A minibinder for a SocA-like Panacea domain

The site posed a problem of mixed chemistry: aromatic and aliphatic side chains lay among charged ones, spread over helices and loops, so a binder had to cover greasy surface without stranding polar groups. The target was an antitoxin SocA-like Panacea domain-containing protein from Alphaproteobacteria.

Target sequence: MTSKAFYLYPMSYSPLAVANTFIAEFGGGGGIDHMKLQKLTYYAYGWSLAFRNKPLLKEGPEVWQYGPVFDSLYRSMASHGSKPIAEPIKANPFQPAPIVPETDGDTRNLIRWVWDRYGGMSGLRLSDETHKAGTPWQIEAAKHGYRVPSHHRIPDEQIQSFFKAEAARLDG

Starting binder, 63 residues: MSEFKIPDEKYRKLLRAVIENPPGSREELEELMKRLGIDVAILDDVIEHLGLFNSAFREKLKK

All structures and binding effects here were computed, and only experiments could confirm them. Every swap was made in the binder, and each step built on the current lead, the best design up to that point.

1. The first step put phenylalanine in place of Asp8, in helix 1, and tyrosine in place of Arg58, in helix 4. Neither old residue had assignable contacts, because the starting design could not be placed reliably. The pair was predicted to boost binding greatly and gave the current lead. Phe8 lay against the target's His131, Trp137 and Tyr146, and Tyr58 against its Ser82. An aromatic cluster plausibly suited a ring better than a carboxylate, though neither swap was tested alone.

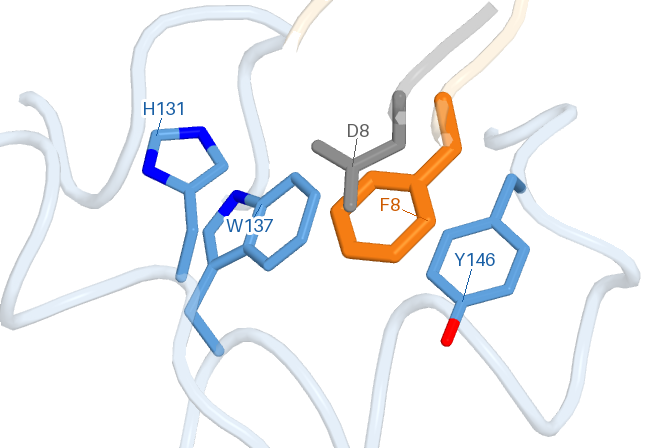
Phenylalanine (new, orange) in place of Asp8 (old, gray), with target His131, Trp137 and Tyr146 in blue. Only one of the repeated predictions is pictured each time, with dashes for its possible hydrogen bonds; the description keeps to bonds found in a majority of the models.

2. Next came glycine in place of Ile6, phenylalanine in place of Leu15, leucine in place of His49 and glutamine in place of Glu59. The old residues had met, respectively, the target's Gln65 (through a backbone hydrogen bond), Asp128, Tyr66 and, faintly, Ser82. This variant was far less likely to bind, by the model, and was dropped. No dependable complex emerged, so the contacts could not locate the damage.

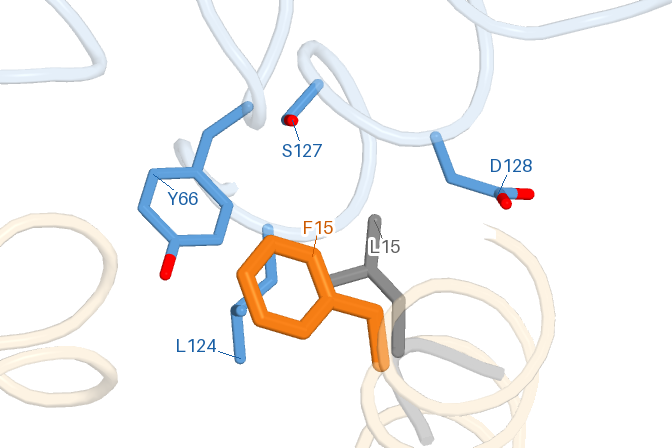
Phenylalanine in place of Leu15, with target Tyr66, Leu124, Ser127 and Asp128.

3. Phenylalanine went in place of Ile19, a helix 1 residue resting against the target's Leu124, Arg125 and Asp128. The swap was expected to reduce affinity sharply and was not kept. The binder no longer had a well-defined position, perhaps because the larger, rigid ring did not fit where the two helices met.

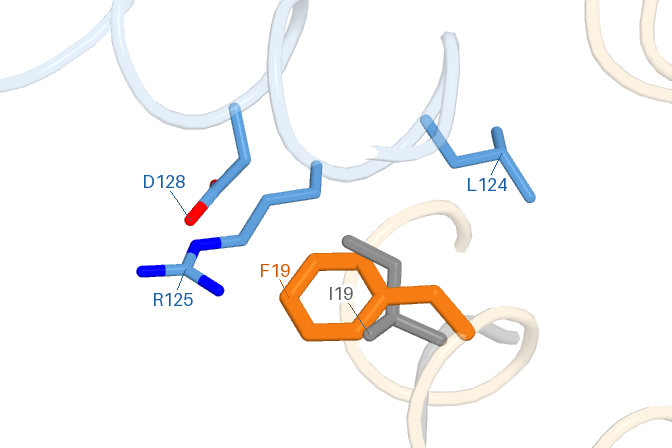
Phenylalanine in place of Ile19, with target Leu124, Arg125 and Asp128.

4. This step combined lysine in place of Met1, histidine in place of Arg12, lysine in place of Leu50 and isoleucine in place of Leu52. Met1 had no regular partner, Arg12 formed a salt bridge with target Asp128 and touched His131, Leu50 grazed target Leu124, and Leu52 bonded backbone to backbone with target His34 and Met35. Binding was predicted to diminish greatly, and the current lead stood. The variant could not be placed reliably; a lost salt bridge, a charge near Leu124 or branching close to the bonded backbone could each have contributed.

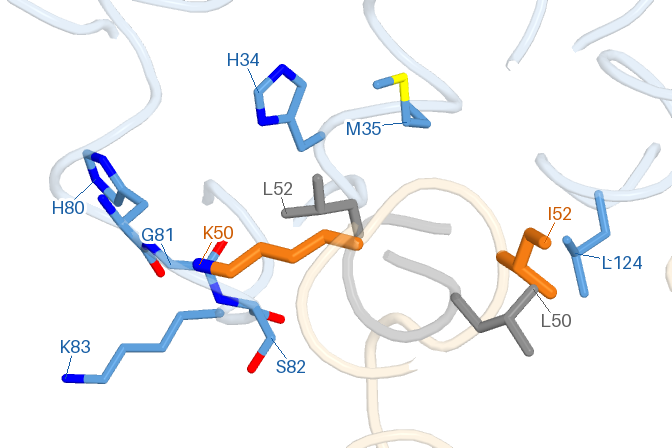
Isoleucine in place of Leu52 and lysine in place of Leu50, laid onto the earlier pose, with target His34, Met35, Ser82 and Leu124.

5. Aspartate was tried in place of Asn54, a loop residue that brushed the target's Asp33. It was expected to enhance affinity and was carried forward. Asp54 now sat near the like charge of Asp33, ordinarily a penalty, so its own contacts did not explain the gain. The binder's Phe53 newly reached target Tyr66, which may have reflected a helpful local adjustment.

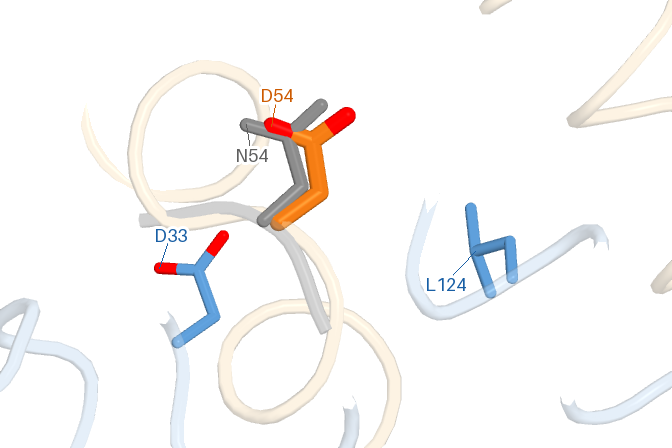
Aspartate in place of Asn54, with target Asp33 and Leu124.

6. In helix 3, phenylalanine went in place of His49, which leaned on the target's Tyr66. By the model, the variant was about as likely to bind as the current lead, and histidine stayed. Phe49 kept the Tyr66 contact, suggesting that either ring could serve there.

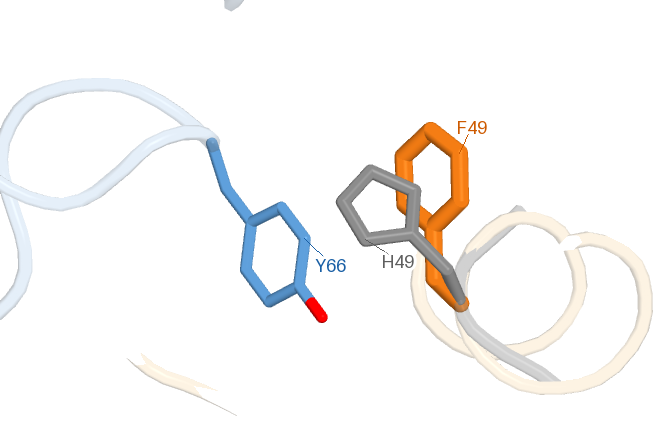
Phenylalanine in place of His49, beside target Tyr66.

7. Four swaps came together: glycine in place of Arg12, tyrosine in place of His49, glutamate in place of Leu52 and leucine in place of Phe53. Arg12 had held target Asp128 and His131, and the other three shared target Tyr66, with Leu52 also meeting His34 and Met35, and Phe53 meeting Met35, Gly123, Leu124 and Ser127. The set was predicted to diminish binding severely and was discarded. Gly12 lost touch with the target and Glu52 retained only Tyr66, whereas Tyr49 and Leu53 stayed engaged. Losing the backbone bonds at position 52 was one plausible cost.

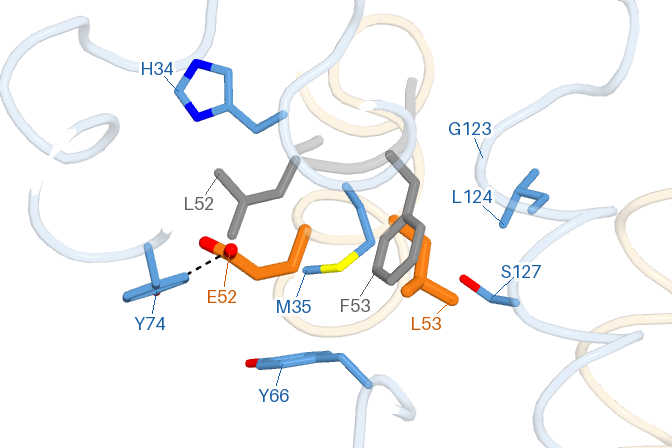
Leucine in place of Phe53 and glutamate in place of Leu52, with target His34, Met35, Tyr66 and Leu124.

8. Aspartate was then put in place of His49, the neighbor of target Tyr66. Expected affinity was essentially unchanged, so the current lead remained. Asp49 both touched Tyr66 and hydrogen-bonded to it. The bond may only have repaid the cost of taking water from the carboxylate; apparently this position did not require a ring.

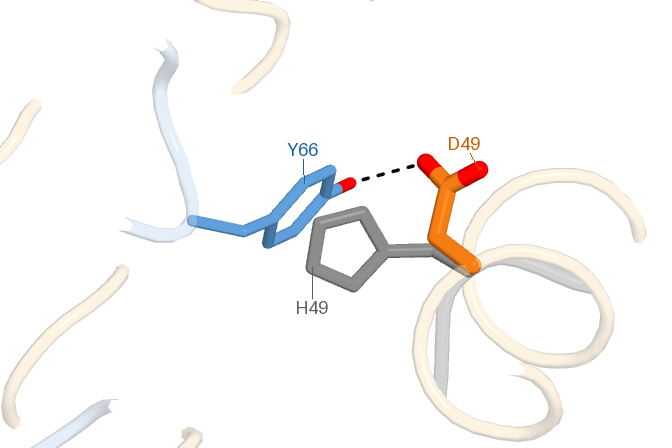
Aspartate in place of His49, beside target Tyr66.

9. Methionine went in place of Phe53, the helix 3 residue lying against target Met35, Tyr66, Gly123, Leu124 and Ser127. This design was more likely to bind, by the model, and became the current lead. Met53 retained Met35, Tyr66 and Leu124 and added a main-chain hydrogen bond with Leu124, although the binder's Leu52 lost its bond to target His34. A flexible hydrophobic chain probably filled the space while letting the backbones approach.

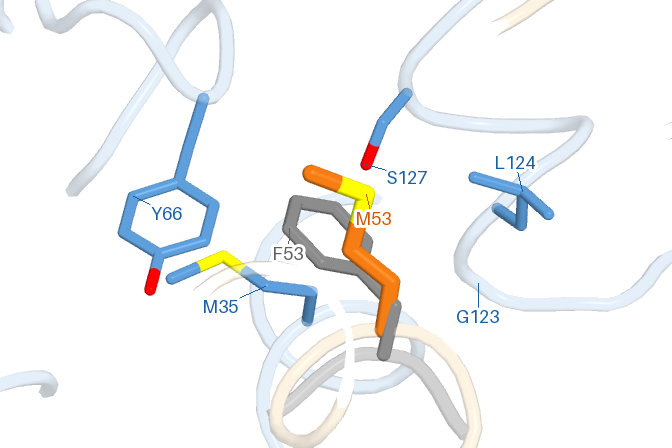
Methionine in place of Phe53, with target Met35, Tyr66 and Leu124.

10. The next step paired histidine in place of Val18, which touched target Leu124, with histidine in place of Ser55, which hydrogen-bonded to target Asp33 and touched Pro84. Predicted binding hardly moved, and neither swap was kept. His18 still met Leu124, while His55 exchanged the Asp33 bonds for bonds to target Ser82, seemingly an even trade.

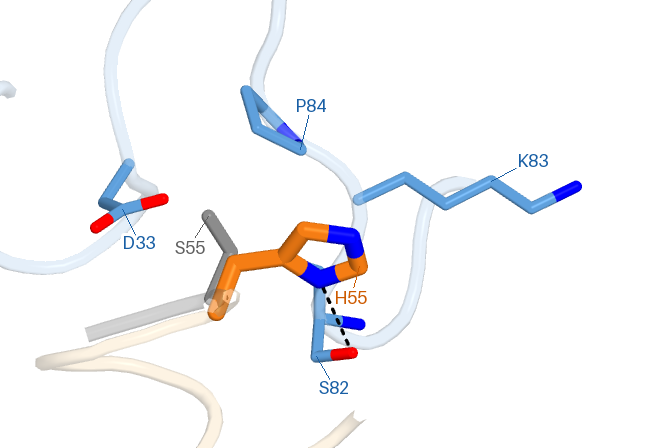
Histidine in place of Ser55, with target Asp33, Ser82, Lys83 and Pro84.

11. Isoleucine went in place of Phe4, leucine in place of Arg12, methionine in place of Leu52 and leucine in place of Phe57. Phe4 had touched target residues including Trp64, Trp137 and Tyr146; Arg12 had paired with target Asp128; Leu52 had sat among target His34, Met35, Tyr66, Tyr74, Gly81 and Ser82; Phe57 had no lasting contact. The combination was expected to enhance affinity, and all four swaps were adopted. Met52 occupied the same pocket, keeping the backbone bond to Met35 and adding one to Ser82. Ile4 made only a backbone bond to target Gln65, Leu12 touched target His131 and Leu57 grazed target Leu124. The binder's Arg16 took over the Asp128 salt bridge, perhaps making Arg12 dispensable, but no single swap could be credited.

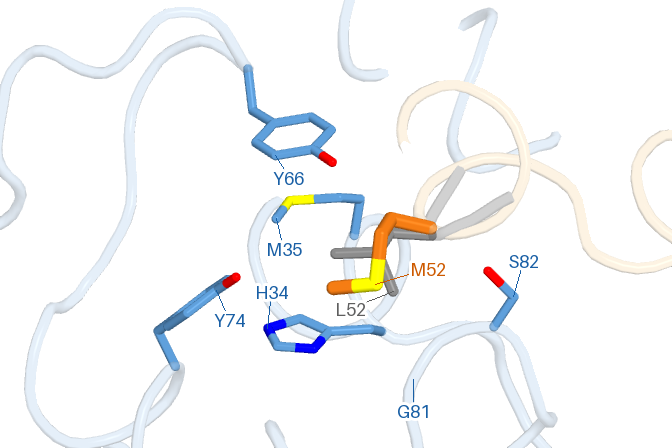
Methionine in place of Leu52, with target His34, Met35, Tyr66, Tyr74 and Ser82.

12. Serine was tried in place of Met52, in that pocket lined by target His34, Met35, Tyr66 and Tyr74. The swap was predicted to diminish binding greatly, so methionine stayed. Ser52 made main-chain bonds with His34 and Met35 but none of the former packing contacts. Backbone pairing, it seemed, was insufficient without a hydrophobic side chain filling the pocket.

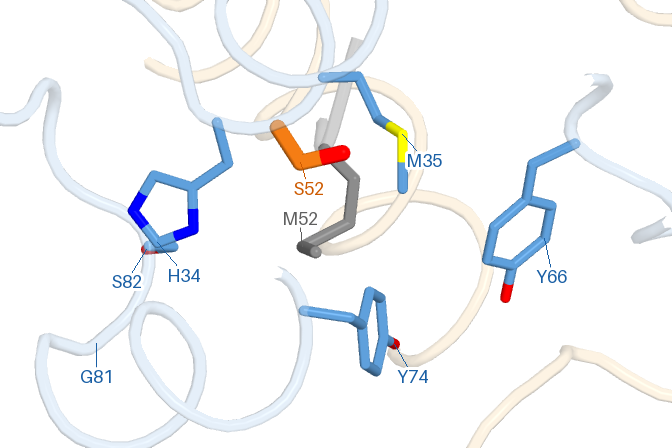
Serine in place of Met52, with target His34, Met35, Tyr66 and Tyr74.

13. This step brought leucine in place of Ser2, isoleucine in place of His49, lysine in place of Asp54 and leucine in place of Tyr58. Ser2 had touched target Tyr66, His49 by now hydrogen-bonded to it, Asp54 lay near target Asp33, and Tyr58 rested on target Ser82. By the model, the result was much less likely to bind, and it was set aside. Leu2 made backbone bonds to target Tyr66 and Tyr74, but Ile49 lacked the histidine's bonds and Leu58 only skimmed Ser82. Lys54 met target Leu124 instead of pairing with Asp33. Several small losses may have added up.

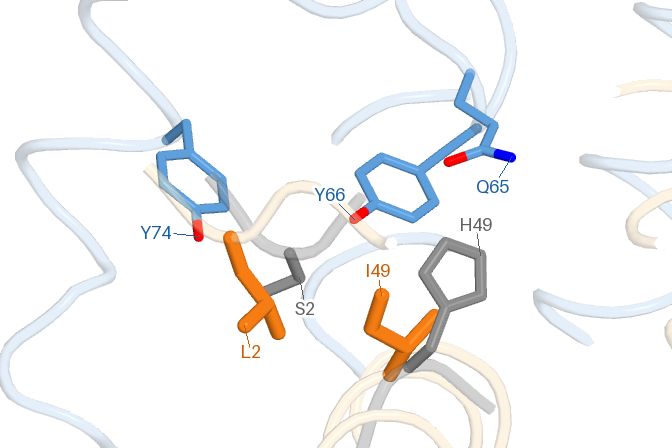
Leucine in place of Ser2 and isoleucine in place of His49, with target Gln65, Tyr66 and Tyr74.

14. Threonine went in place of Ile19, which touched target Leu124, Arg125 and Asp128, and tyrosine in place of Met53, which touched target Met35, Tyr66 and Leu124 and made main-chain bonds with Gly123 and Leu124. Together they were expected to reduce affinity substantially and were rejected. Thr19 traded packing against Leu124 for a hydrogen bond, while Tyr53 lost Tyr66 and the Leu124 bond. Added polarity at either hydrophobic position could have been responsible.

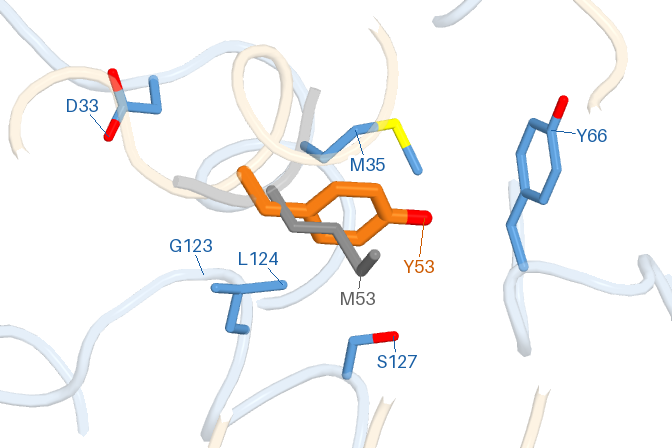
Tyrosine in place of Met53, with target Met35, Tyr66, Gly123 and Leu124.

15. Methionine in place of His49 accompanied serine in place of Met53. Both old residues had contacted target Tyr66, with His49 also reaching Gln65, and Met53 reaching Met35 and Leu124. Binding was predicted to diminish steeply, leaving the current lead in place. Met49 touched Tyr66 without hydrogen bonds, and Ser53 kept only target Gly123 and Leu124. Serine was probably too short to span the site, although the swap at 49 may have shared the blame.

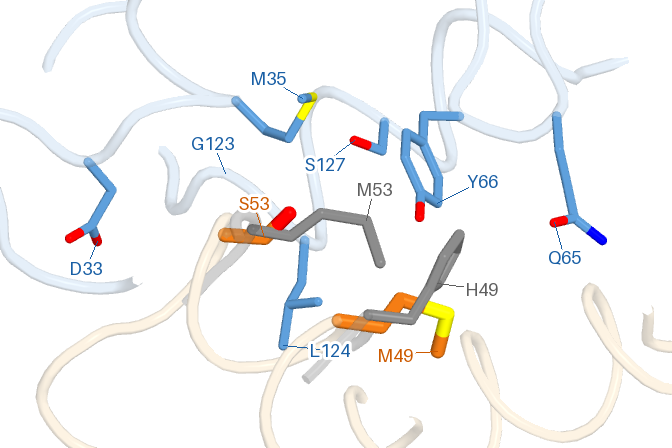
Serine in place of Met53 and methionine in place of His49, with target Met35, Gln65, Tyr66 and Leu124.

16. Glutamine was put in place of Leu57, a helix 4 residue in glancing contact with target Leu124. The variant was less likely to bind, by the model, and leucine was retained. Gln57 found no consistent partner, and the binder's Met52 and Tyr11 lost a contact with target Tyr74 and a bond to target Gln65, respectively. The effect may have been indirect, through the binder's own packing.

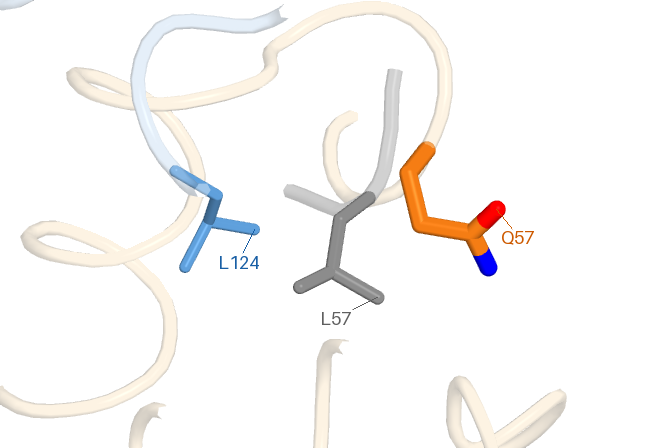
Glutamine in place of Leu57, near target Leu124.

The best design overall came from step 11 and was far more likely to bind than the start, by the model. It carried Ile4, Phe8, Leu12, Met52, Met53, Asp54, Leu57 and Tyr58.

Final sequence: MSEIKIPFEKYLKLLRAVIENPPGSREELEELMKRLGIDVAILDDVIEHLGMMDSALYEKLKK

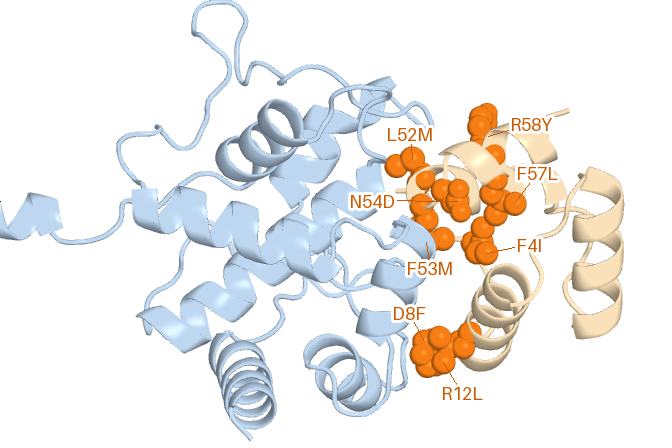
The final complex, with the target pale blue, the binder pale orange and side chains that differ from the start as orange spheres.

The predictions favored an interface centered on hydrophobic side chains at binder positions 52 and 53, with methionine at both in the best design. The first filled the pocket by target His34, Met35 and Tyr74, the second spanned target Met35, Tyr66 and Leu124, and both made backbone hydrogen bonds. In helix 1, the favored arrangement had an aromatic ring at 8 against target Trp137 and Tyr146, an arginine paired with target Asp128, and isoleucine at 19 against target Leu124. Binder positions 18, 49 and 55 tolerated some variation, and aspartate was preferred to asparagine at 54 despite the nearby acid.

The clearest things to avoid, by the model, were a bulky ring at binder position 19, a small polar residue at 52 and glutamine at 57. Glutamate at 52 and serine or tyrosine at 53 also looked unfavorable, though they were seen only alongside other swaps.